Mutating an antibody Fv against a PIN domain nuclease

The starting design was an antibody Fv set against the helices, loops and strands of a PIN domain nuclease, a toxin-antitoxin component from Asticcacaulis taihuensis. All structures and binding effects here were computed, not measured.

Target: MSAILDASAILALLLKEPGSEMVATWLGEAAISSVNMAEVYSKCADRGLDPSDVKGLFAGLGVEVLSFSDRHAMVTGQLRAQTRSQGLSLGDRACLATGMVEKRRVITADRVWLTLGLDIEITSIR

Starting design: VH: QVQLQQPGSELVRPGASVKLSCKASGYSFTLLAFHWVKQRPGQGLEWIGNIRVWIEDTNYNEKFKRKATLTVDTSSNTAYMELSSLTSEDSAVYFCTVRKMEYWGQGTSVTVSS VL: DVVMTQTPLSLPVSLGDQASISCRSSQSLVEPDGENMLHWYLQKPGQSPKLLIYKASNLASGVPDRFSGSGSGTDFTLKISRVEAEDLGVYFCSQDFQEPHTFGGGTKLEIK

Folding the sequences together gives this model.
Amino acid sequence: MSAILDASAILALLLKEPGSEMVATWLGEAAISSVNMAEVYSKCADRGLDPSDVKGLFAGLGVEVLSFSDRHAMVTGQLRAQTRSQGLSLGDRACLATGMVEKRRVITADRVWLTLGLDIEITSIR
Amino acid sequence: QVQLQQPGSELVRPGASVKLSCKASGYSFTLLAFHWVKQRPGQGLEWIGNIRVWIEDTNYNEKFKRKATLTVDTSSNTAYMELSSLTSEDSAVYFCTVRKMEYWGQGTSVTVSS
Amino acid sequence: DVVMTQTPLSLPVSLGDQASISCRSSQSLVEPDGENMLHWYLQKPGQSPKLLIYKASNLASGVPDRFSGSGSGTDFTLKISRVEAEDLGVYFCSQDFQEPHTFGGGTKLEIK
Repeated sequence: MSAILDASAILALLLKEPGSEMVATWLGEAAISSVNMAEVYSKCADRGLDPSDVKGLFAGLGVEVLSFSDRHAMVTGQLRAQTRSQGLSLGDRACLATGMVEKRRVITADRVWLTLGLDIEITSIR
Repeated sequence: QVQLQQPGSELVRPGASVKLSCKASGYSFTLLAFHWVKQRPGQGLEWIGNIRVWIEDTNYNEKFKRKATLTVDTSSNTAYMELSSLTSEDSAVYFCTVRKMEYWGQGTSVTVSS
Repeated sequence: DVVMTQTPLSLPVSLGDQASISCRSSQSLVEPDGENMLHWYLQKPGQSPKLLIYKASNLASGVPDRFSGSGSGTDFTLKISRVEAEDLGVYFCSQDFQEPHTFGGGTKLEIK
């Protein structure tokens, strides 16, 4: 029951958006890439939230932040061709690559990821 | 769509080894996880194990850990399974399959002659 | 290991009949997101298995809508609303909930 969360899944928890209850079922064995954690901080900054408050809220979730290694970067690059037509960002590919390298399912709010045809399990919270 | 090409048959002697190939095309090879499945005549399907190309990580069914070895060659877009110490129990059709076992090769029929 | 039990072993039918095949797992196949990690395949003579239904109830691409899957947890059913000649063969259920991945013993759909 191990999962990698994209930024949208974490934001759903922090902002109590639709699907937050589903994300909550994965807590305790969940992780997020540091790349996607940077995206979370950026989106919260756009909403005027103090970074220290965001850090405090996030710390309460028990979600591990994984360092983004060269191996993660290589797989992120390899995903480019398979994901270009769906418009996935570098951060989206970093999340998927983290799931592939860590051998964990990926949790997202974006249903487009279900159509990618990748050899990992992807769960959409919406 | 991804296509998997396997040789049709192999005739081998007891005690020998055989290396079965599975060549992939029509999809990015490094994004594939190859699963191998055994089917004996009149028997069901058995999962042997898998290999994830992007990290070359292998996982085996315990029943096959000492029988099968899974490898990949990215320069030829080919996955391999080596079966060792062959006996008549190893006579079967062996499939490779990818994309969460959605796309299957045609299978290789291995016959271990007595 | 998760044991997958299919019934019946053989299912003789006339063309146009409805067919129903059962698969029971020795443990629940439900993931935390509510999805059942149970899949159905058809294997025709001399061919490889072809995916029909994934995650209990979703039709694979190109599969006619006379096929349907249902069930949850440990009990699953594949139905064919009107059997055609191309549907004959052996049906397998499978699970990828945990390793080793396992298959049911098969159900042969054949003409009376």

H: and L: mark the binder's heavy and light chains, and unprefixed residues belong to the target. Numbering is sequential along each chain.

H:Leu31, H:Trp54 and H:Ile55 covered a helical patch including Val75, Leu79, Met100 and Val101, while H:Asp57 paired with Lys103. H:Ala33, H:Arg99 and H:Lys100 hydrogen-bonded to the loop from Gly117 to Glu121. The light chain reached Met1, Met22 and Trp26 and formed salt bridges with Arg105 and Glu121. Each design was compared with the incumbent, the best one so far.

Design 1. With tyrosine in place of H:Ala33, methionine in place of H:Lys100 and isoleucine in place of L:Asp33, predicted engagement with the target was impaired. The tyrosine kept alanine's contacts with Asp119, but the methionine lost the Glu121 salt bridge and a hydrogen bond to the Ile120 backbone. The isoleucine left Met22, Arg105 and Thr123 for Trp26. Lost polar contacts were a plausible cost, though no single mutation could be blamed.

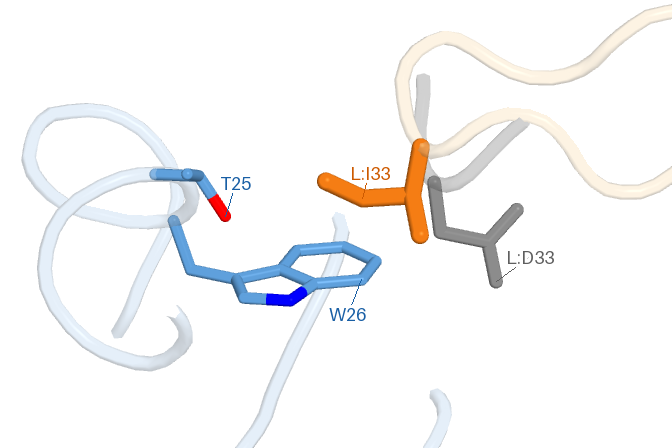
Isoleucine (orange) in place of L:Asp33 (gray), with target residues Thr25 and Trp26 (blue) and the old binder laid onto the new pose. Throughout, dashed lines are the polar contacts of just the one model drawn; only those that persist from model to model count as bonds in the text.

Design 2. The binder with glutamate in place of L:Asp33 was expected to bind less avidly than the incumbent. It retained the Arg105 salt bridge and Thr123 hydrogen bond but no longer touched Met22, and L:Glu35 now sat near the similarly charged Glu121. Keeping the charge was apparently not enough, perhaps because the longer side chain fitted this loop less comfortably.

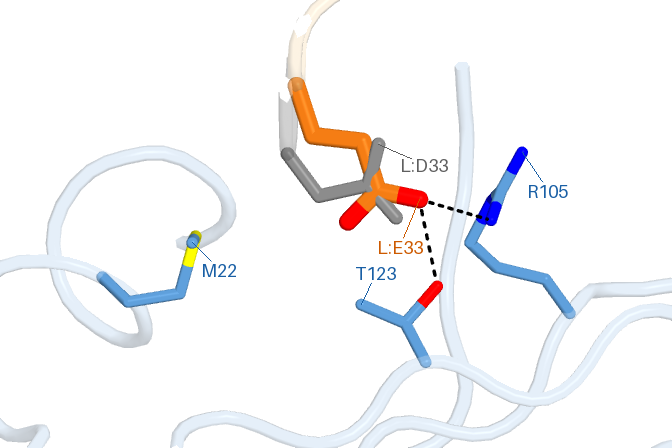
Glutamate in place of L:Asp33, with Met22, Arg105 and Thr123.

Design 3. Leucine in place of H:Ala33 was expected to raise affinity, and this design became the incumbent. Like alanine, the leucine in CDR-H1 lay against Asp119 and hydrogen-bonded to it through the backbone. It may have filled the space better, but the unchanged contacts did not explain the gain.

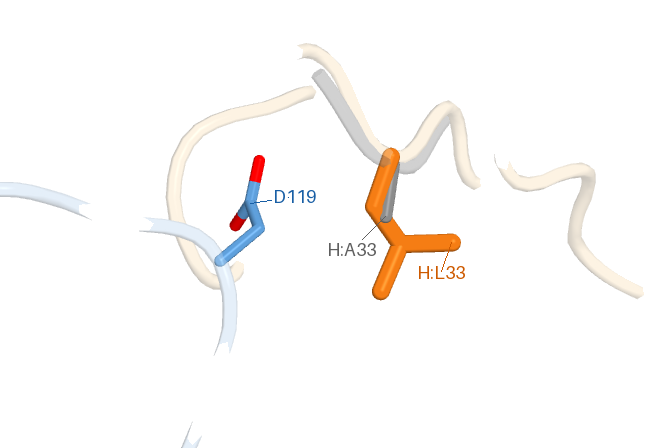
Leucine in place of H:Ala33, with Asp119.

Design 4. Incorporating aspartate in place of H:Thr30 left predicted affinity about the same. Threonine had only grazed Gln78, whereas aspartate rested against it, and elsewhere L:Glu31 lost touch with Met1. Closer contact with this helix brought no net benefit, so threonine stayed.

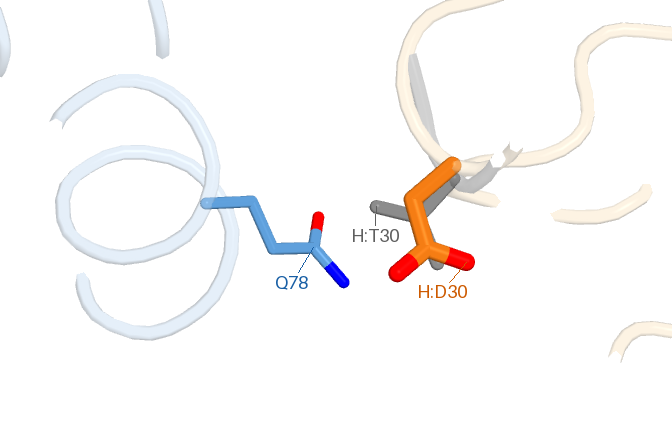
Aspartate in place of H:Thr30, with Gln78.

Design 5. As I read the prediction, tryptophan in place of H:Lys100 was a loss for binding. This CDR-H3 residue kept its backbone bond to Asp119, gained a hydrogen bond to the Leu118 backbone and lay across Ile120 and Glu121. That apparently did not repay the loss of lysine's Glu121 salt bridge and Ile120 hydrogen bond, or the ring may have been too bulky.

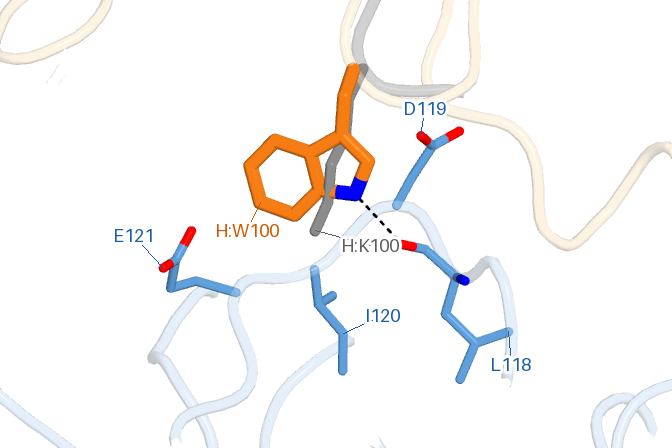
Tryptophan in place of H:Lys100, with Leu118, Asp119, Ile120 and Glu121.

Design 6. Carrying glutamate in place of H:Ile55, tyrosine in place of H:Lys100 and histidine in place of L:Lys55, the binder was severely impaired in predicted binding. The isoleucine had touched Arg71, Val101 and Lys103, and both lysines had paired with Glu121. The mutant could not be placed reliably on the target, so its contacts were unknown. Disturbing two parts of the interface at once may have been too much.

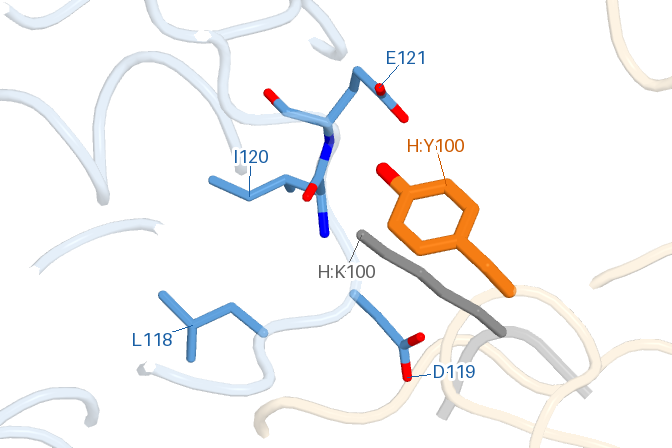
Tyrosine in place of H:Lys100, with the target loop from Leu118 to Glu121.

Design 7. When the binder took on glutamate in place of H:Asp57, its modelled engagement was preserved. Either acid in CDR-H2 lay against Lys103 and formed a salt bridge with it, suggesting that the flexible lysine could accommodate both lengths. The incumbent kept its aspartate.

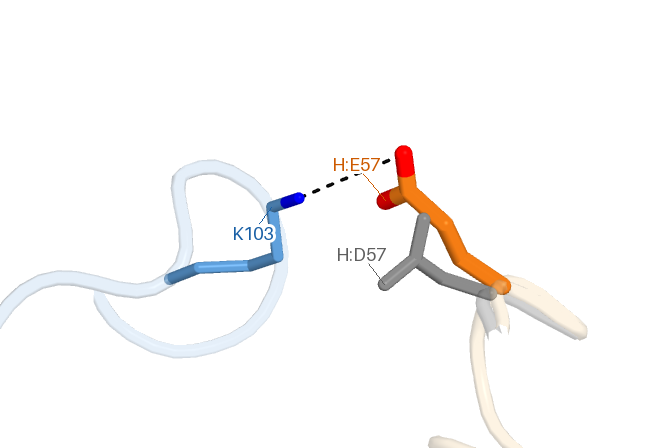
Glutamate in place of H:Asp57, with Lys103.

Design 8. The binder with lysine in place of H:Ile55 was predicted to bind far less avidly than the incumbent. Packing against Arg71, Val101 and Lys103 gave way to a hydrogen bond with the Val101 backbone, and H:Asp57 also lost its packing with Lys103. The likely trouble was trading a hydrophobic side chain for a positive charge near two basic target residues.

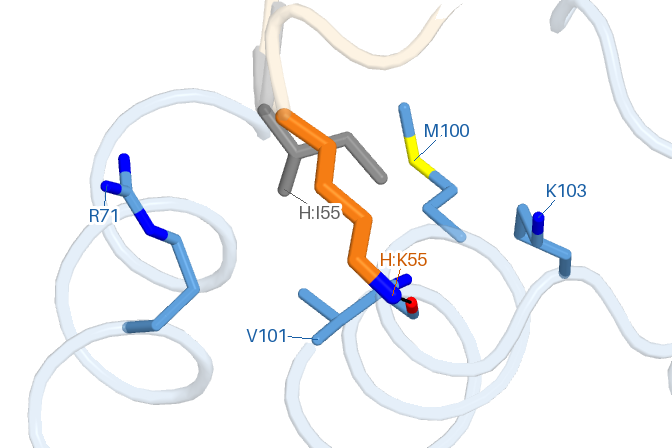
Lysine in place of H:Ile55, with Arg71, Met100, Val101 and Lys103.

Design 9. Methionine in place of H:Trp54 was expected to lower affinity. Tryptophan had spanned Val75, Met100 and Asp119 and hydrogen-bonded to the Met100 backbone, while methionine reached only Val75 and Gln78. H:Arg52 picked up contacts with Met100 and Asp119, but H:Leu31 lost Gln78 and Leu79. Hydrophobicity alone seemed a poor substitute for a broad ring with a hydrogen bond donor.

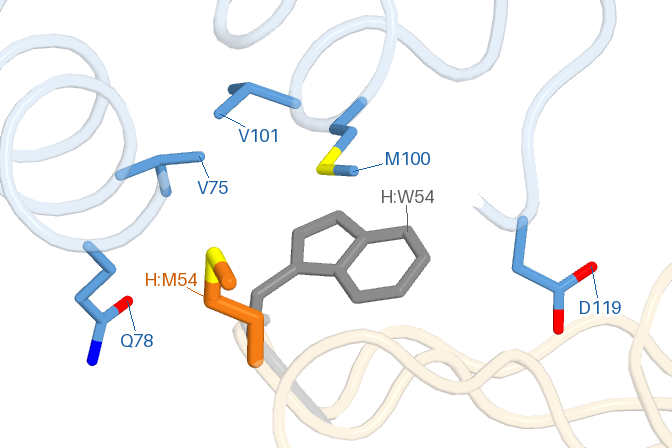
Methionine in place of H:Trp54, with Val75, Gln78, Met100, Val101 and Asp119.

Design 10. Incorporating asparagine in place of H:Tyr27 did not appreciably alter computed affinity. The tyrosine had leaned on Gln82 and hydrogen-bonded to the Gly117 backbone, whereas asparagine merely brushed Gln82. Either those contacts mattered little or a contact gained between H:Leu31 and Met100 offset them. The mutation was not kept.

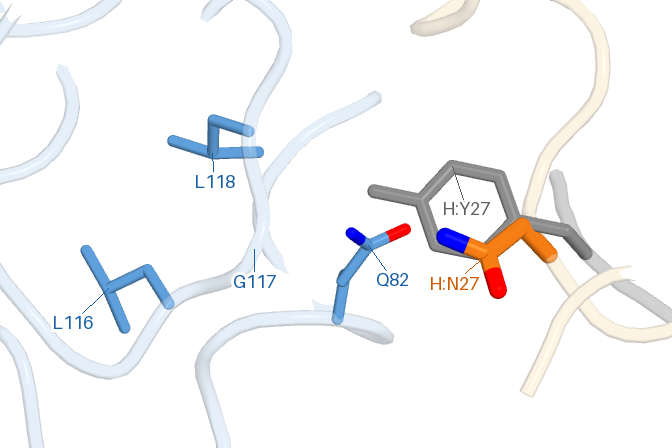
Asparagine in place of H:Tyr27, with Gln82, Leu116, Gly117 and Leu118.

Design 11. Glycine in place of L:Asp33 was, by the prediction, a gain for binding, and it was carried forward. Aspartate's bonds to Arg105 and Thr123 gave way to a backbone hydrogen bond with Thr25, and H:Lys100 lost its Glu121 salt bridge too. My inference was that glycine let CDR-L1 settle against the Thr25 helix in a way that larger residues did not, outweighing the lost charge pairs.

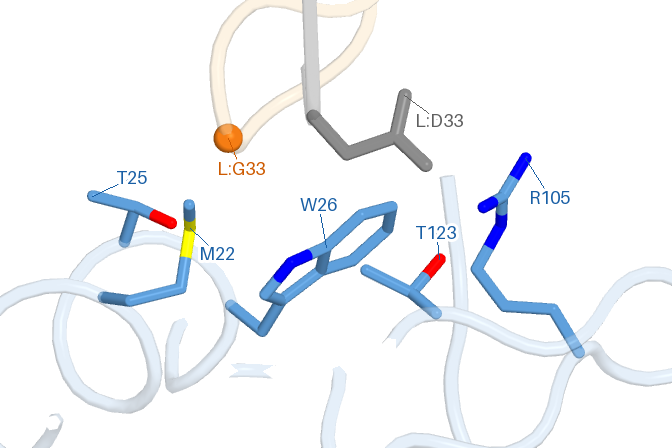
Glycine in place of L:Asp33, with Met22, Thr25, Trp26, Arg105 and Thr123.

Design 12. Carrying glutamine in place of H:Tyr27, leucine in place of H:Lys100 and leucine in place of L:Glu31, the binder was improved in predicted binding and became the incumbent. H:Gln27 kept the Gly117 hydrogen bond and touched Gln82. H:Leu100 gave up the Ile120 hydrogen bond but held its backbone bond to Asp119 and lay along Asp119, Ile120 and Glu121. L:Leu31 stayed on Met1 and exchanged the Arg105 salt bridge for contact with Trp26. With its salt bridge already gone, the lysine may have become cheaper to replace, but the credit belonged to the mutations as a set.

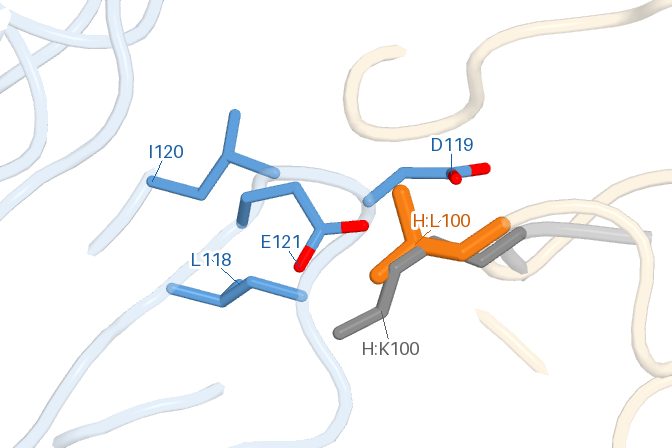
Leucine in place of H:Lys100, with Leu118, Asp119, Ile120 and Glu121.

Design 13. With isoleucine in place of H:Leu33, engagement with the target was expected to be preserved. Both isomers rested on Asp119 and made the same backbone hydrogen bond, so the position of the branch seemed unimportant. Leucine stayed.

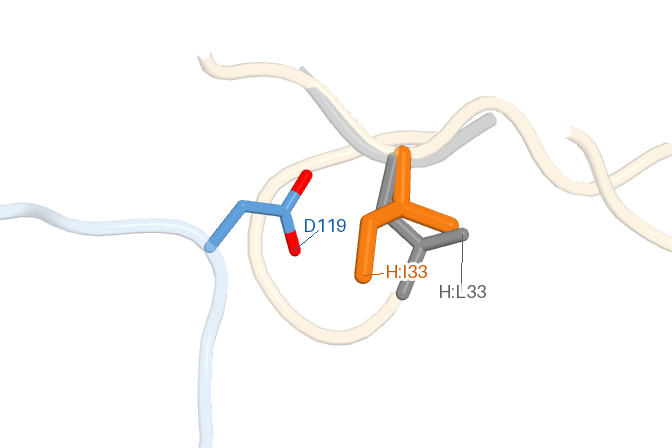
Isoleucine in place of H:Leu33, with Asp119.

Design 14. The binder with glutamine in place of H:Trp54 was predicted to bind less avidly than the incumbent. Glutamine touched Met74, Val75 and Gln78 and hydrogen-bonded to Gln78, but lost both the packing and the hydrogen bond with Met100. As with methionine, H:Arg52 gained contact with Met100 without rescuing the design, which again pointed to the value of the indole ring.

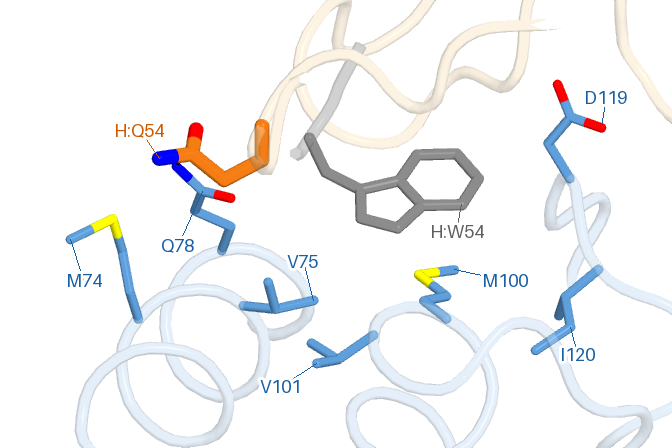
Glutamine in place of H:Trp54, with target residues including Met74, Val75, Gln78 and Met100.

Design 15. Incorporating alanine in place of H:Leu32, aspartate in place of H:Arg52 and lysine in place of H:Val98 reduced predicted affinity. The alanine, like the leucine, hardly reached Asp119. The aspartate turned a like-charge encounter with Lys103 into a salt bridge, and the lysine paired with Asp119, which valine had only skimmed. However, H:Leu100 lost its backbone bond to Asp119, and H:Asp57 its packing against Lys103. The new charge pairs may have displaced better interactions, though the individual effects could not be separated.

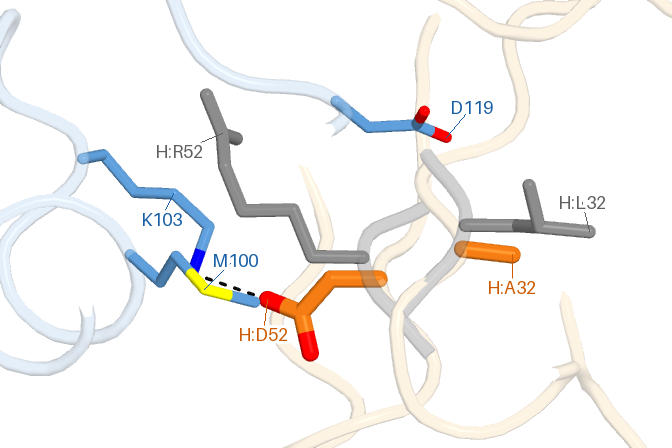
Aspartate in place of H:Arg52 and alanine in place of H:Leu32, with Met100, Lys103 and Asp119.

The best overall was design 12, with a confidently modelled interface and far better predicted binding than the start. It carried glutamine in place of H:Tyr27, glycine in place of L:Asp33, and leucines in place of H:Ala33, H:Lys100 and L:Glu31.

Final design: VH: QVQLQQPGSELVRPGASVKLSCKASGQSFTLLLFHWVKQRPGQGLEWIGNIRVWIEDTNYNEKFKRKATLTVDTSSNTAYMELSSLTSEDSAVYFCTVRLMEYWGQGTSVTVSS VL: DVVMTQTPLSLPVSLGDQASISCRSSQSLVLPGGENMLHWYLQKPGQSPKLLIYKASNLASGVPDRFSGSGSGTDFTLKISRVEAEDLGVYFCSQDFQEPHTFGGGTKLEIK

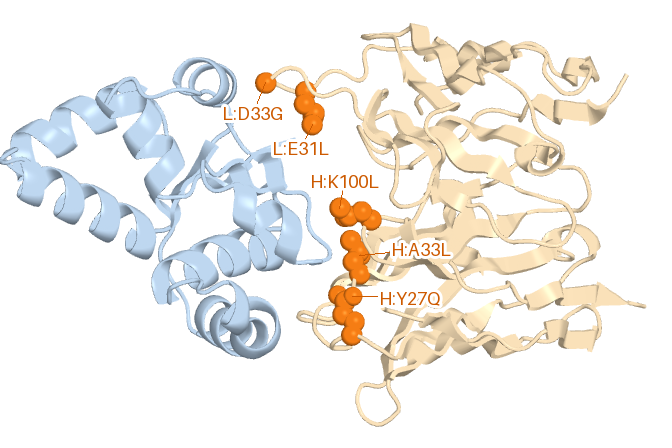
The whole final complex, with the target pale blue, the binder pale orange and side chains that differ from the start as orange spheres.

On the target's helical patch, the predictions favored hydrophobic cover from H:Leu31, H:Trp54 and H:Ile55, with an acid of either length at H:57 for Lys103. Along the Gly117 to Glu121 loop, they favored backbone hydrogen bonds to Asp119 from H:33, H:99 and H:100, with leucine or isoleucine at H:33. In the light chain they favored glycine at L:33 against Thr25, in a design where L:Glu35 paired with Arg105 and L:Lys55 with Glu121. Leucines at H:100 and L:31 and glutamine at H:27 were supported only in combination.

The predictions argued most clearly against lysine at H:55, and also against methionine or glutamine at H:54, tryptophan at H:100 and glutamate at L:33. Salt bridges were an unreliable guide on this surface, where close packing and intact backbone hydrogen bonds appeared to matter more than added charge pairs.